The target is a DUF1844 domain-containing protein from the PVC group.

Target sequence: MPEASFSFFVTTLAMQATIALGDVPEPQTNKSQENLPQAKFIVDTLGMLQEKTKGNLTQEEAALIEGVLYELRMSYVQKTGGKK

Starting nanobody, numbered sequentially along its chain: QVQLVETGGGLVQAGGSLRLSCAASGNISDAFYLGWYRQAPGKQRELVAAIDFFGNAYYADSVQGRFTISRDNAKNAVYLQMNSLTPEDTAVYFCNAILFEGSPGKLFKDYWGQGTQVTVSS

Predicted complex (target, then binder):
């Protein structure tokens, strides 16, 4: 078990969002399935966490959540039918 | 970069046991999922067993109760204990790991070994 940290928590949410986006198969079923409402909820939660922690993150922590949010939002937009 | 190497395959009679090992060249202690998949000739690769970051194990119905997946973070390895083997278990077995990469366009990456042959004779 790794130590509890902001970075580890962010990456666990990123994995859950990635599964909900259908970009990684769910291990129990070995199937890639989209649950876009759940993906949106997790992405919005990460966005809320970024705002609540503004000014209180290390450079590494801030870069991590910013990069994760960018990638997850890009995938979400692509999955919602290419809305630009 | 992570490289995965499977060992422990071979020829075994039905009812026998084998233990597969997967050694990694890079750190897999933080892998979100480690797994064993198998592919019989002419068939699609299928999940056999997986173990998540918290140690929860998942098994295909066809192997439940006969196979056990485990991980040893100190040895940077994952194992598959296979008991009560049948000819239907004959396949190439692959080790798999899913790790956080954080790269643009690729938050998580699958790593796969080259496979080890398991042949179960009747």
């Amino acid at each position: 078990m790794p130590e509890a940290s902001f970075s580890f928590f962010v990456t666990t949410l990123a994995m859950q969002a990635t599964i909900a986006l259908g970009d990684v198969p769910e291990p129990q079923t070995n199937k890639s399935q989209e649950n876009l409402p759940q993906a949106k909820f997790i992405v919005d939660t990460l966005g809320m966490l970024q705002e609540k922690t503004k000014g209180n993150l290390t450079q590494e922590e801030a870069a991590l959540i910013e990069g994760v949010l960018y990638e997850l939002r890009m995938s979400y937009v692509q999955k919602t039918g290419g809305k630009k | 970069q992570v490289q995965l190497v499977e060992t422990g395959g071979g020829l075994v009679q039905a009812g026998g046991s084998l233990r597969l090992s997967c050694a990694a060249s890079g750190n897999i202690s933080d892998a979100f999922y480690l797994g064993w998949y198998r592919q019989a000739p002419g068939k699609q690769r299928e999940l056999v067993a997986a173990i998540d970051f918290f140690g929860n194990a998942y098994y295909a119905d066809s192997v439940q109760g006969r196979f056990t997946i485990s991980r040893d973070n100190a040895k940077n390895a994952v194992y598959l204990q296979m008991n009560s083997l049948t000819p239907e278990d004959t396949a190439v077995y692959f080790c798999n790991a899913i790790l956080f990469e954080g790269s643009p366009g690729k938050l998580f990456k699958d790593y796969w070994g080259q496979g080890t042959q398991v042949t179960v004779s009747s």

All structures and outcomes here come from computed predictions, and none from measured binding.

Problem: The starting nanobody is the first reference. Its CDR3 residue Phe108 rests against target Ala14, Met15 and Thr18. What does the replacement Phe108Ile do?

Solution: It is predicted to be deleterious. Isoleucine keeps target Met15 and Thr18 and reaches Val24, but loses Ala14. A branched chain probably covers this helical surface less well than a flat ring.

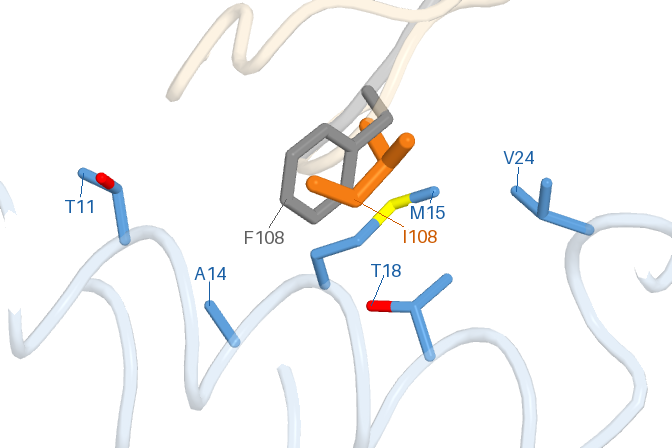
Phe108Ile near target Ala14, Met15, Thr18 and Val24, with the old side chain gray, the new one orange and target residues blue. Here and below, any dashes link polar atoms that lie close in one sampled model; only those that persist from model to model count as bonds in the text.

Problem: Phe100 in CDR3 touches target Thr11, Leu64 and Val68. How does Phe100His fare?

Solution: The design is far less likely to bind, by the model, which finds no reliable placement for it. Histidine's smaller, more polar ring may be a poor partner for leucine and valine.

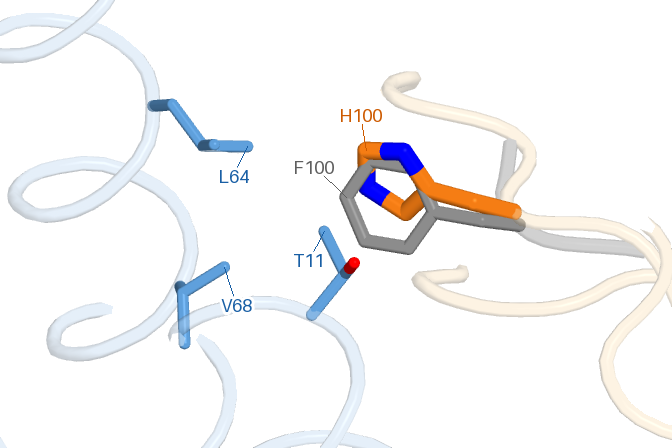
Phe100His with target Thr11, Leu64 and Val68.

Problem: Ser103 in CDR3 only grazes target Glu71. What follows from Ser103Met?

Solution: This step is predicted to be neutral and is not kept. Methionine stays just as peripheral, so its added length apparently finds nothing to fill.

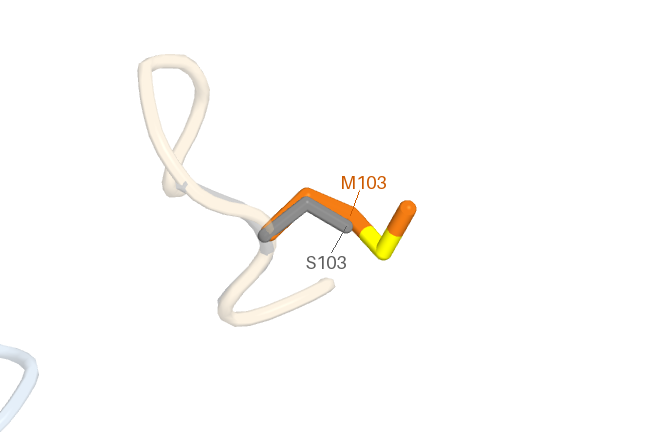
Ser103Met, with no target residue close enough to be drawn.

Problem: Leu107 in CDR3 sits against target Val68, Glu71 and Leu72. What is the effect of Leu107Tyr?

Solution: The prediction is strongly deleterious, and no trustworthy complex emerges. A long, rigid ring with a polar tip may not fit where leucine does.

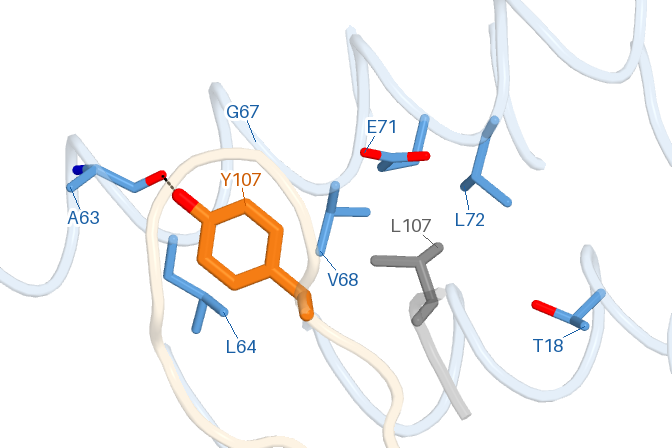
Leu107Tyr with target residues including Val68, Glu71 and Leu72.

Problem: Gly102 in CDR3 has no consistent contact with the target. What happens with Gly102Tyr?

Solution: It is predicted to be beneficial and enters the reference. Tyrosine lies against target Gly67 and Glu71 and hydrogen-bonds to Glu71. Because Gly67 has no side chain, it likely leaves room for a ring on the helix.

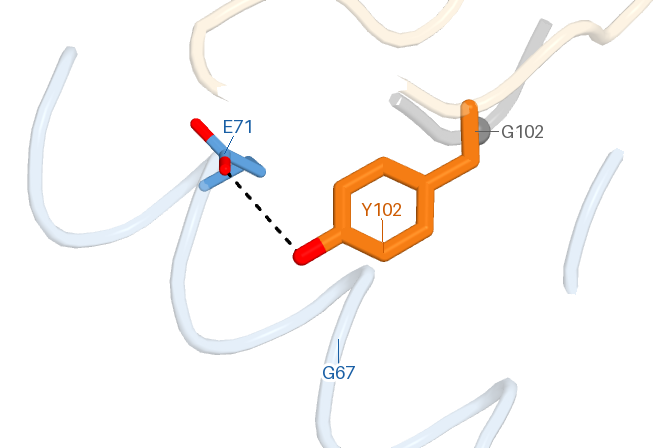
Gly102Tyr with target Gly67 and Glu71.

Problem: In CDR1 of the reference, Phe32 contacts target Thr12 and Met15, and Tyr33 contacts target Pro27. How do Phe32Arg and Tyr33Ser fare together?

Solution: By the model, binding becomes less likely. Arg32 keeps target Met15 and hydrogen-bonds to Thr18 and the Asp23 backbone, while Ser33 makes no lasting contact.

The nanobody shifts: its Leu47, Phe53 and Phe54 gain target Glu26, Met15 and Gln16, respectively. However, Phe53 and Phe54 leave target Pro2 and Met1, and Tyr102 loses its bond to target Glu71. The new contacts apparently fail to compensate, though neither replacement can be blamed alone.

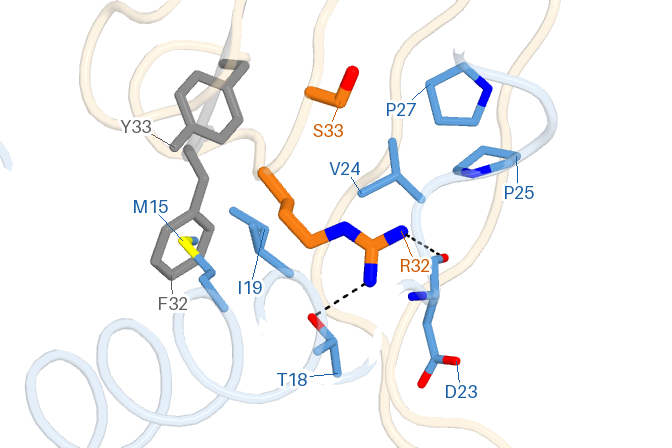
Phe32Arg and Tyr33Ser with target residues including Met15, Thr18, Asp23 and Pro27.

Problem: Pro104 in CDR3 brushes target Glu71. What does Pro104Arg change?

Solution: The predicted effect is neutral, so proline stays. Arginine could in principle pair with glutamate, but it too makes only glancing contact. A nearby opposite charge does not guarantee a salt bridge.

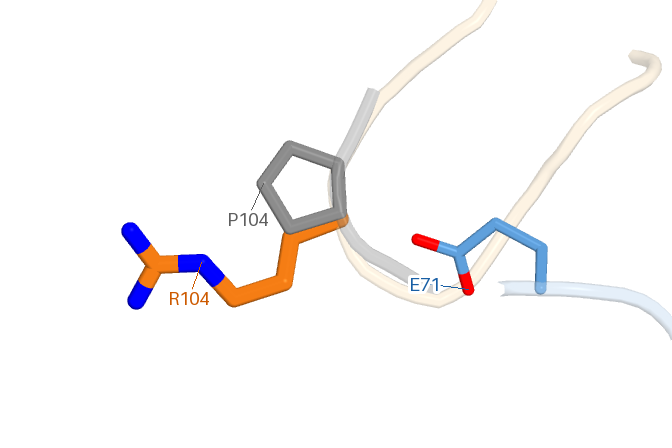
Pro104Arg with target Glu71.

Problem: Tyr58 in CDR2 leans on Gln28 in a target loop. What comes of Tyr58Lys?

Solution: The design is about as likely to bind, by the model, and the reference stands. Lysine also touches target Gln28, suggesting that this contact needs no ring.

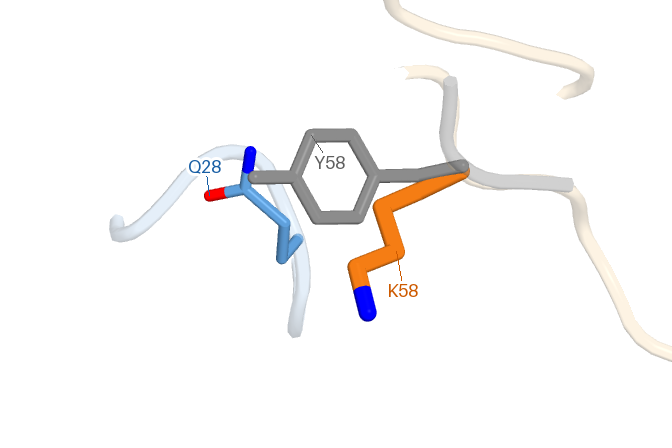
Tyr58Lys with target Gln28.

Problem: Phe32 in CDR1 meets target Thr12 and Met15. How does Phe32Gln compare?

Solution: This replacement is predicted to be strongly beneficial and joins Tyr102 in the reference. Glutamine preserves those contacts and hydrogen-bonds to target Thr11 and Thr12. Its amide likely satisfies threonine hydroxyls that a phenyl ring can only cover.

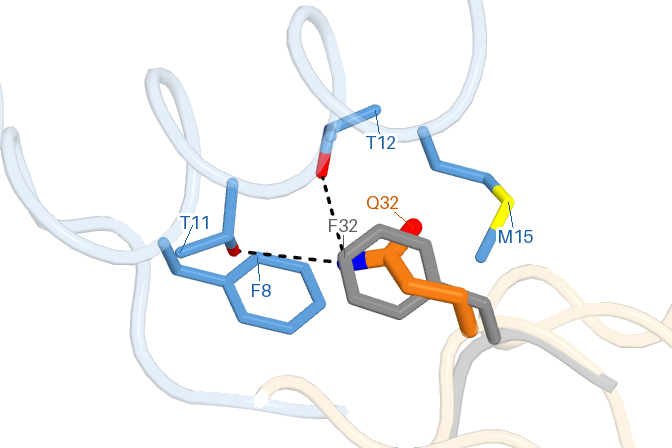
Phe32Gln with target Phe8, Thr11, Thr12 and Met15.

Problem: Phe108 still covers target Ala14, Met15 and Thr18. What does Phe108Leu do?

Solution: Binding is far less likely, by the model, and the complex cannot be placed with confidence. Together with the isoleucine result, this suggests that hydrophobicity is insufficient without the ring's size or shape.

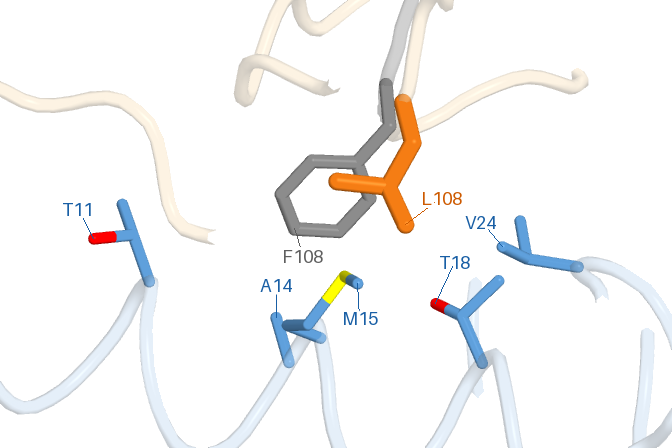
Phe108Leu with target residues including Ala14, Met15 and Thr18.

Problem: Binder Gln32 hydrogen-bonds to target Thr11 and Thr12 and touches Met15, while binder Phe108 contacts target Ala14, Met15 and Thr18. What about Gln32Glu with Phe108Leu?

Solution: The pair is predicted to be strongly deleterious, with no dependable binding arrangement. Glutamate adds a charge and lacks glutamine's hydrogen-bond donor, but Phe108Leu alone is already very damaging, so glutamate's own effect is unknown.

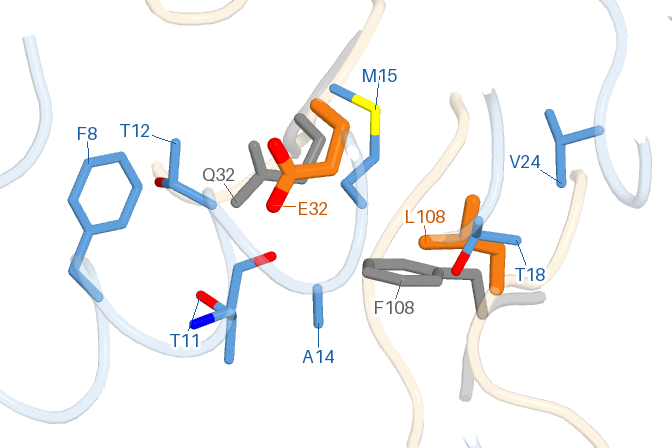
Gln32Glu and Phe108Leu with target residues including Thr11, Thr12, Ala14, Met15 and Thr18.

Problem: Phe53 in CDR2 nestles against target Pro2, Phe8 and Thr12. What results from Phe53Glu?

Solution: The model makes this design much less likely to bind. Glu53 still touches target Pro2 and Phe8 and hydrogen-bonds to Thr12, and binder Phe54 gains target Phe8. But binder Gln32 loses its bonds to target Thr11 and Thr12. The carboxylate may compete for Thr12 while sitting poorly beside nonpolar residues.

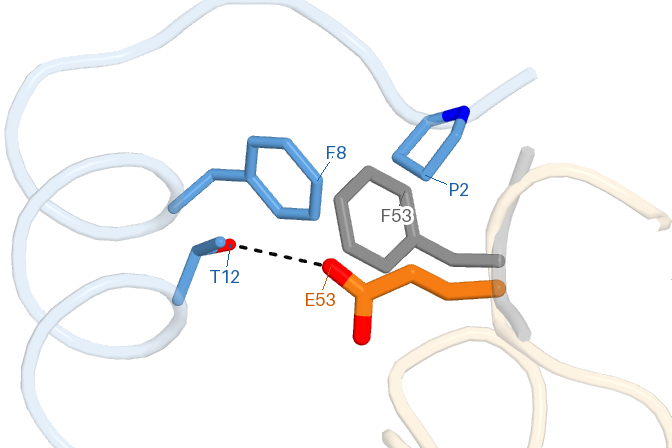
Phe53Glu with target Pro2, Phe8 and Thr12.

Problem: Binder Tyr58 touches target Gln28, and binder Phe100 touches target Thr11, Leu64 and Val68. How does a step combining Tyr58Ser and Phe100Tyr turn out?

Solution: It is predicted to be beneficial, and both replacements enter the reference. Ser58 keeps target Gln28 and hydrogen-bonds to its backbone, while Tyr100 retains phenylalanine's contacts. The added bond is a plausible reason, but the credit cannot be divided.

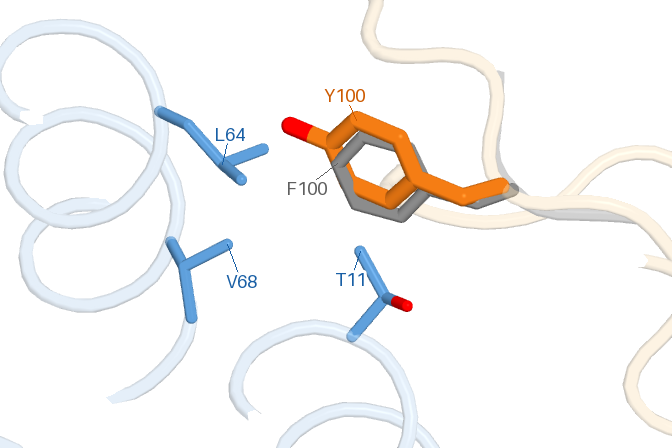
Phe100Tyr with target Thr11, Leu64 and Val68.

Problem: Asn56 in CDR2 hydrogen-bonds through its backbone to target Gln28. Binder Tyr102 lies on target Gly67 and Glu71 and bonds to the latter. What do Asn56Gln and Tyr102Asn do together?

Solution: They are predicted to be deleterious. Gln56 preserves the backbone bond, but Asn102 has no stable contact. The missing ring is the likelier cause, consistent with tyrosine's advantage over glycine, although this step does not isolate it.

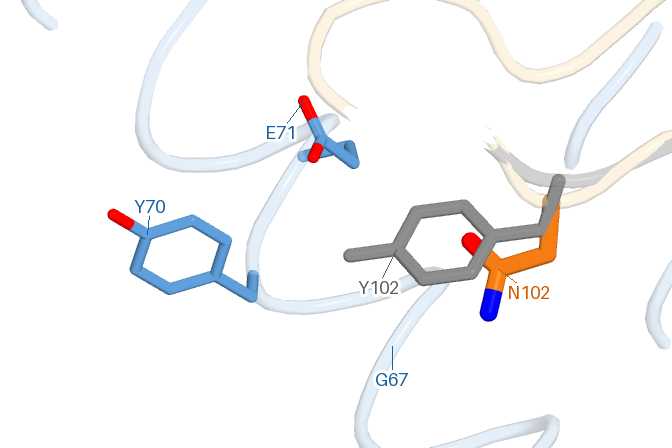
Tyr102Asn with target Gly67, Tyr70 and Glu71.

Problem: Tyr33 in CDR1 now touches target Met15, Pro27 and Gln28 and hydrogen-bonds to Gln16. What is the effect of Tyr33His?

Solution: The design is less likely to bind, by the model. Histidine keeps only target Pro27, probably lacking the reach to span helix and loop. Binder Tyr37 gains a bond to the target Pro27 backbone, but binder Phe53 and Ser58 lose their packing with target Thr12 and Gln28, respectively.

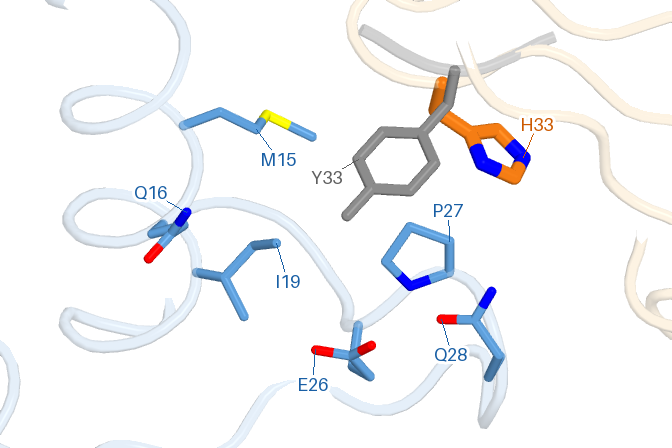
Tyr33His with target residues including Met15, Gln16, Pro27 and Gln28.

Problem: In the reference carrying Ser58 and Tyr100, Phe108 contacts target Ala14 and Met15. How does Phe108Leu fare here?

Solution: Again the prediction is strongly deleterious, with no credible placement. The changes elsewhere do not appear to relieve the need for this ring.

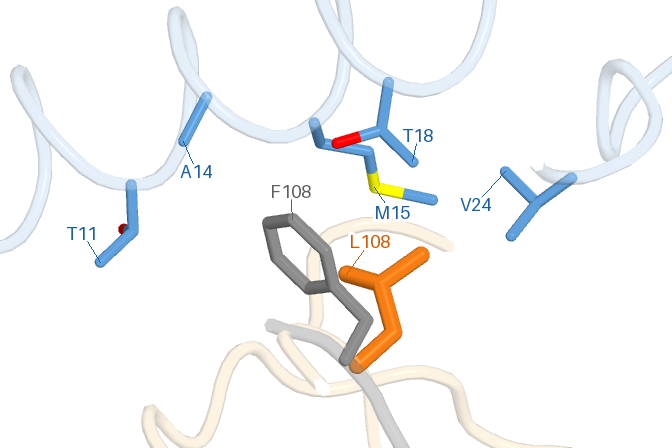
Phe108Leu with target residues including Ala14 and Met15.

Problem: Asp30 in CDR1 rests against target Phe8. What does Asp30Val do?

Solution: It is predicted to be neutral and is not carried forward. Valine keeps the same contact, which does not explain why a nonpolar partner for phenylalanine brings no gain.

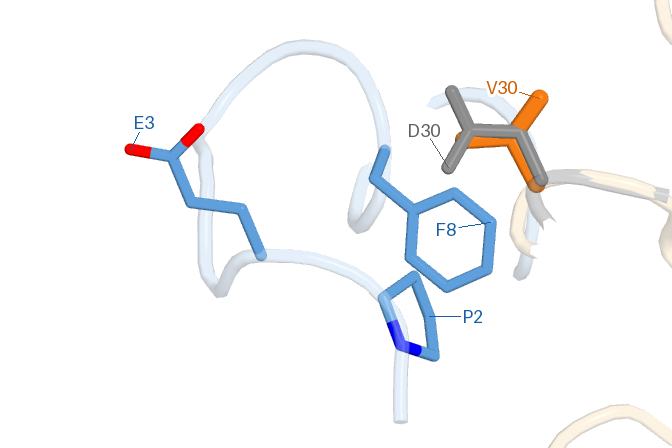
Asp30Val with target Pro2, Glu3 and Phe8.

Problem: Ile51 in CDR2 lies just within reach of target Gln28. What follows from Ile51Gln?

Solution: Predicted binding is essentially unchanged, so isoleucine remains. Glutamine is equally marginal. Binder Gln32 gains target Phe8, and the backbone of binder Ala50 bonds to target Gln28, yet these additions bring no clear benefit.

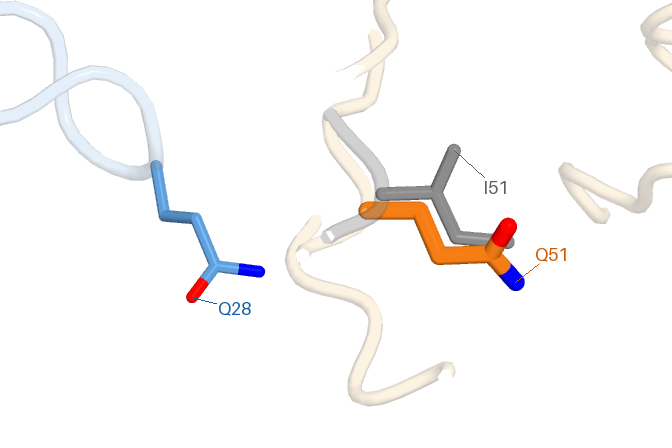
Ile51Gln with target Gln28.

Problem: Ala57 in CDR2 skims target Gln28, and Tyr100 in CDR3 covers target Thr11, Leu64 and Val68. How do Ala57Gln and Tyr100Thr fare?

Solution: Together they are predicted to be strongly deleterious. Gln57 remains peripheral, Thr100 keeps only target Thr11, and binder Tyr102 loses its hold on target Glu71. Threonine is probably too short to support CDR3 on this patch, though its effect is not isolated.

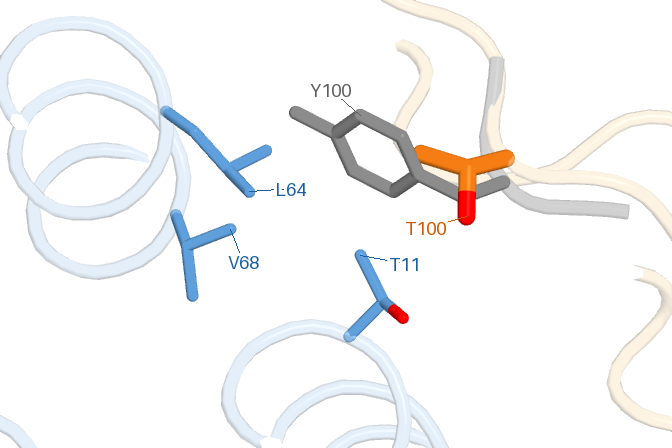
Tyr100Thr with target Thr11, Leu64 and Val68.

The best design overall carries Phe32Gln, Tyr58Ser, Phe100Tyr and Gly102Tyr. By the model, it has a confident interface and is far more likely to bind than the starting nanobody.

Final sequence: QVQLVETGGGLVQAGGSLRLSCAASGNISDAQYLGWYRQAPGKQRELVAAIDFFGNASYADSVQGRFTISRDNAKNAVYLQMNSLTPEDTAVYFCNAILYEYSPGKLFKDYWGQGTQVTVSS

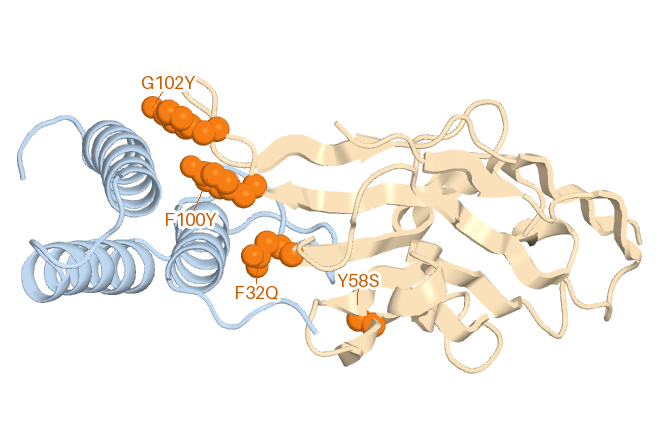
The whole final complex, with the target pale blue, the binder pale orange and side chains that differ from the start as orange spheres.

Against this target, the predictions favor a CDR3 that covers the helices with well-fitted, largely hydrophobic side chains. That means phenylalanine or tyrosine at 100 for target Leu64 and Val68, tyrosine at 102 for Gly67 and Glu71, leucine at 107 for Val68 and Leu72, and phenylalanine at 108 for Ala14 and Met15.

In the other loops, they favor glutamine at 32 bonding to target Thr11 and Thr12, tyrosine at 33 spanning Met15, Gln16 and Pro27, and phenylalanine at 53 against Pro2 and Phe8. Serine at 58 suits the target Gln28 backbone, though its benefit is seen only alongside Tyr100.

Binder positions 30, 51, 103 and 104 tolerate the replacements tried without gain. The predictions argue against smaller side chains at 33, 100, 102 and 108, a bulky ring at 107, and a negative charge at 53.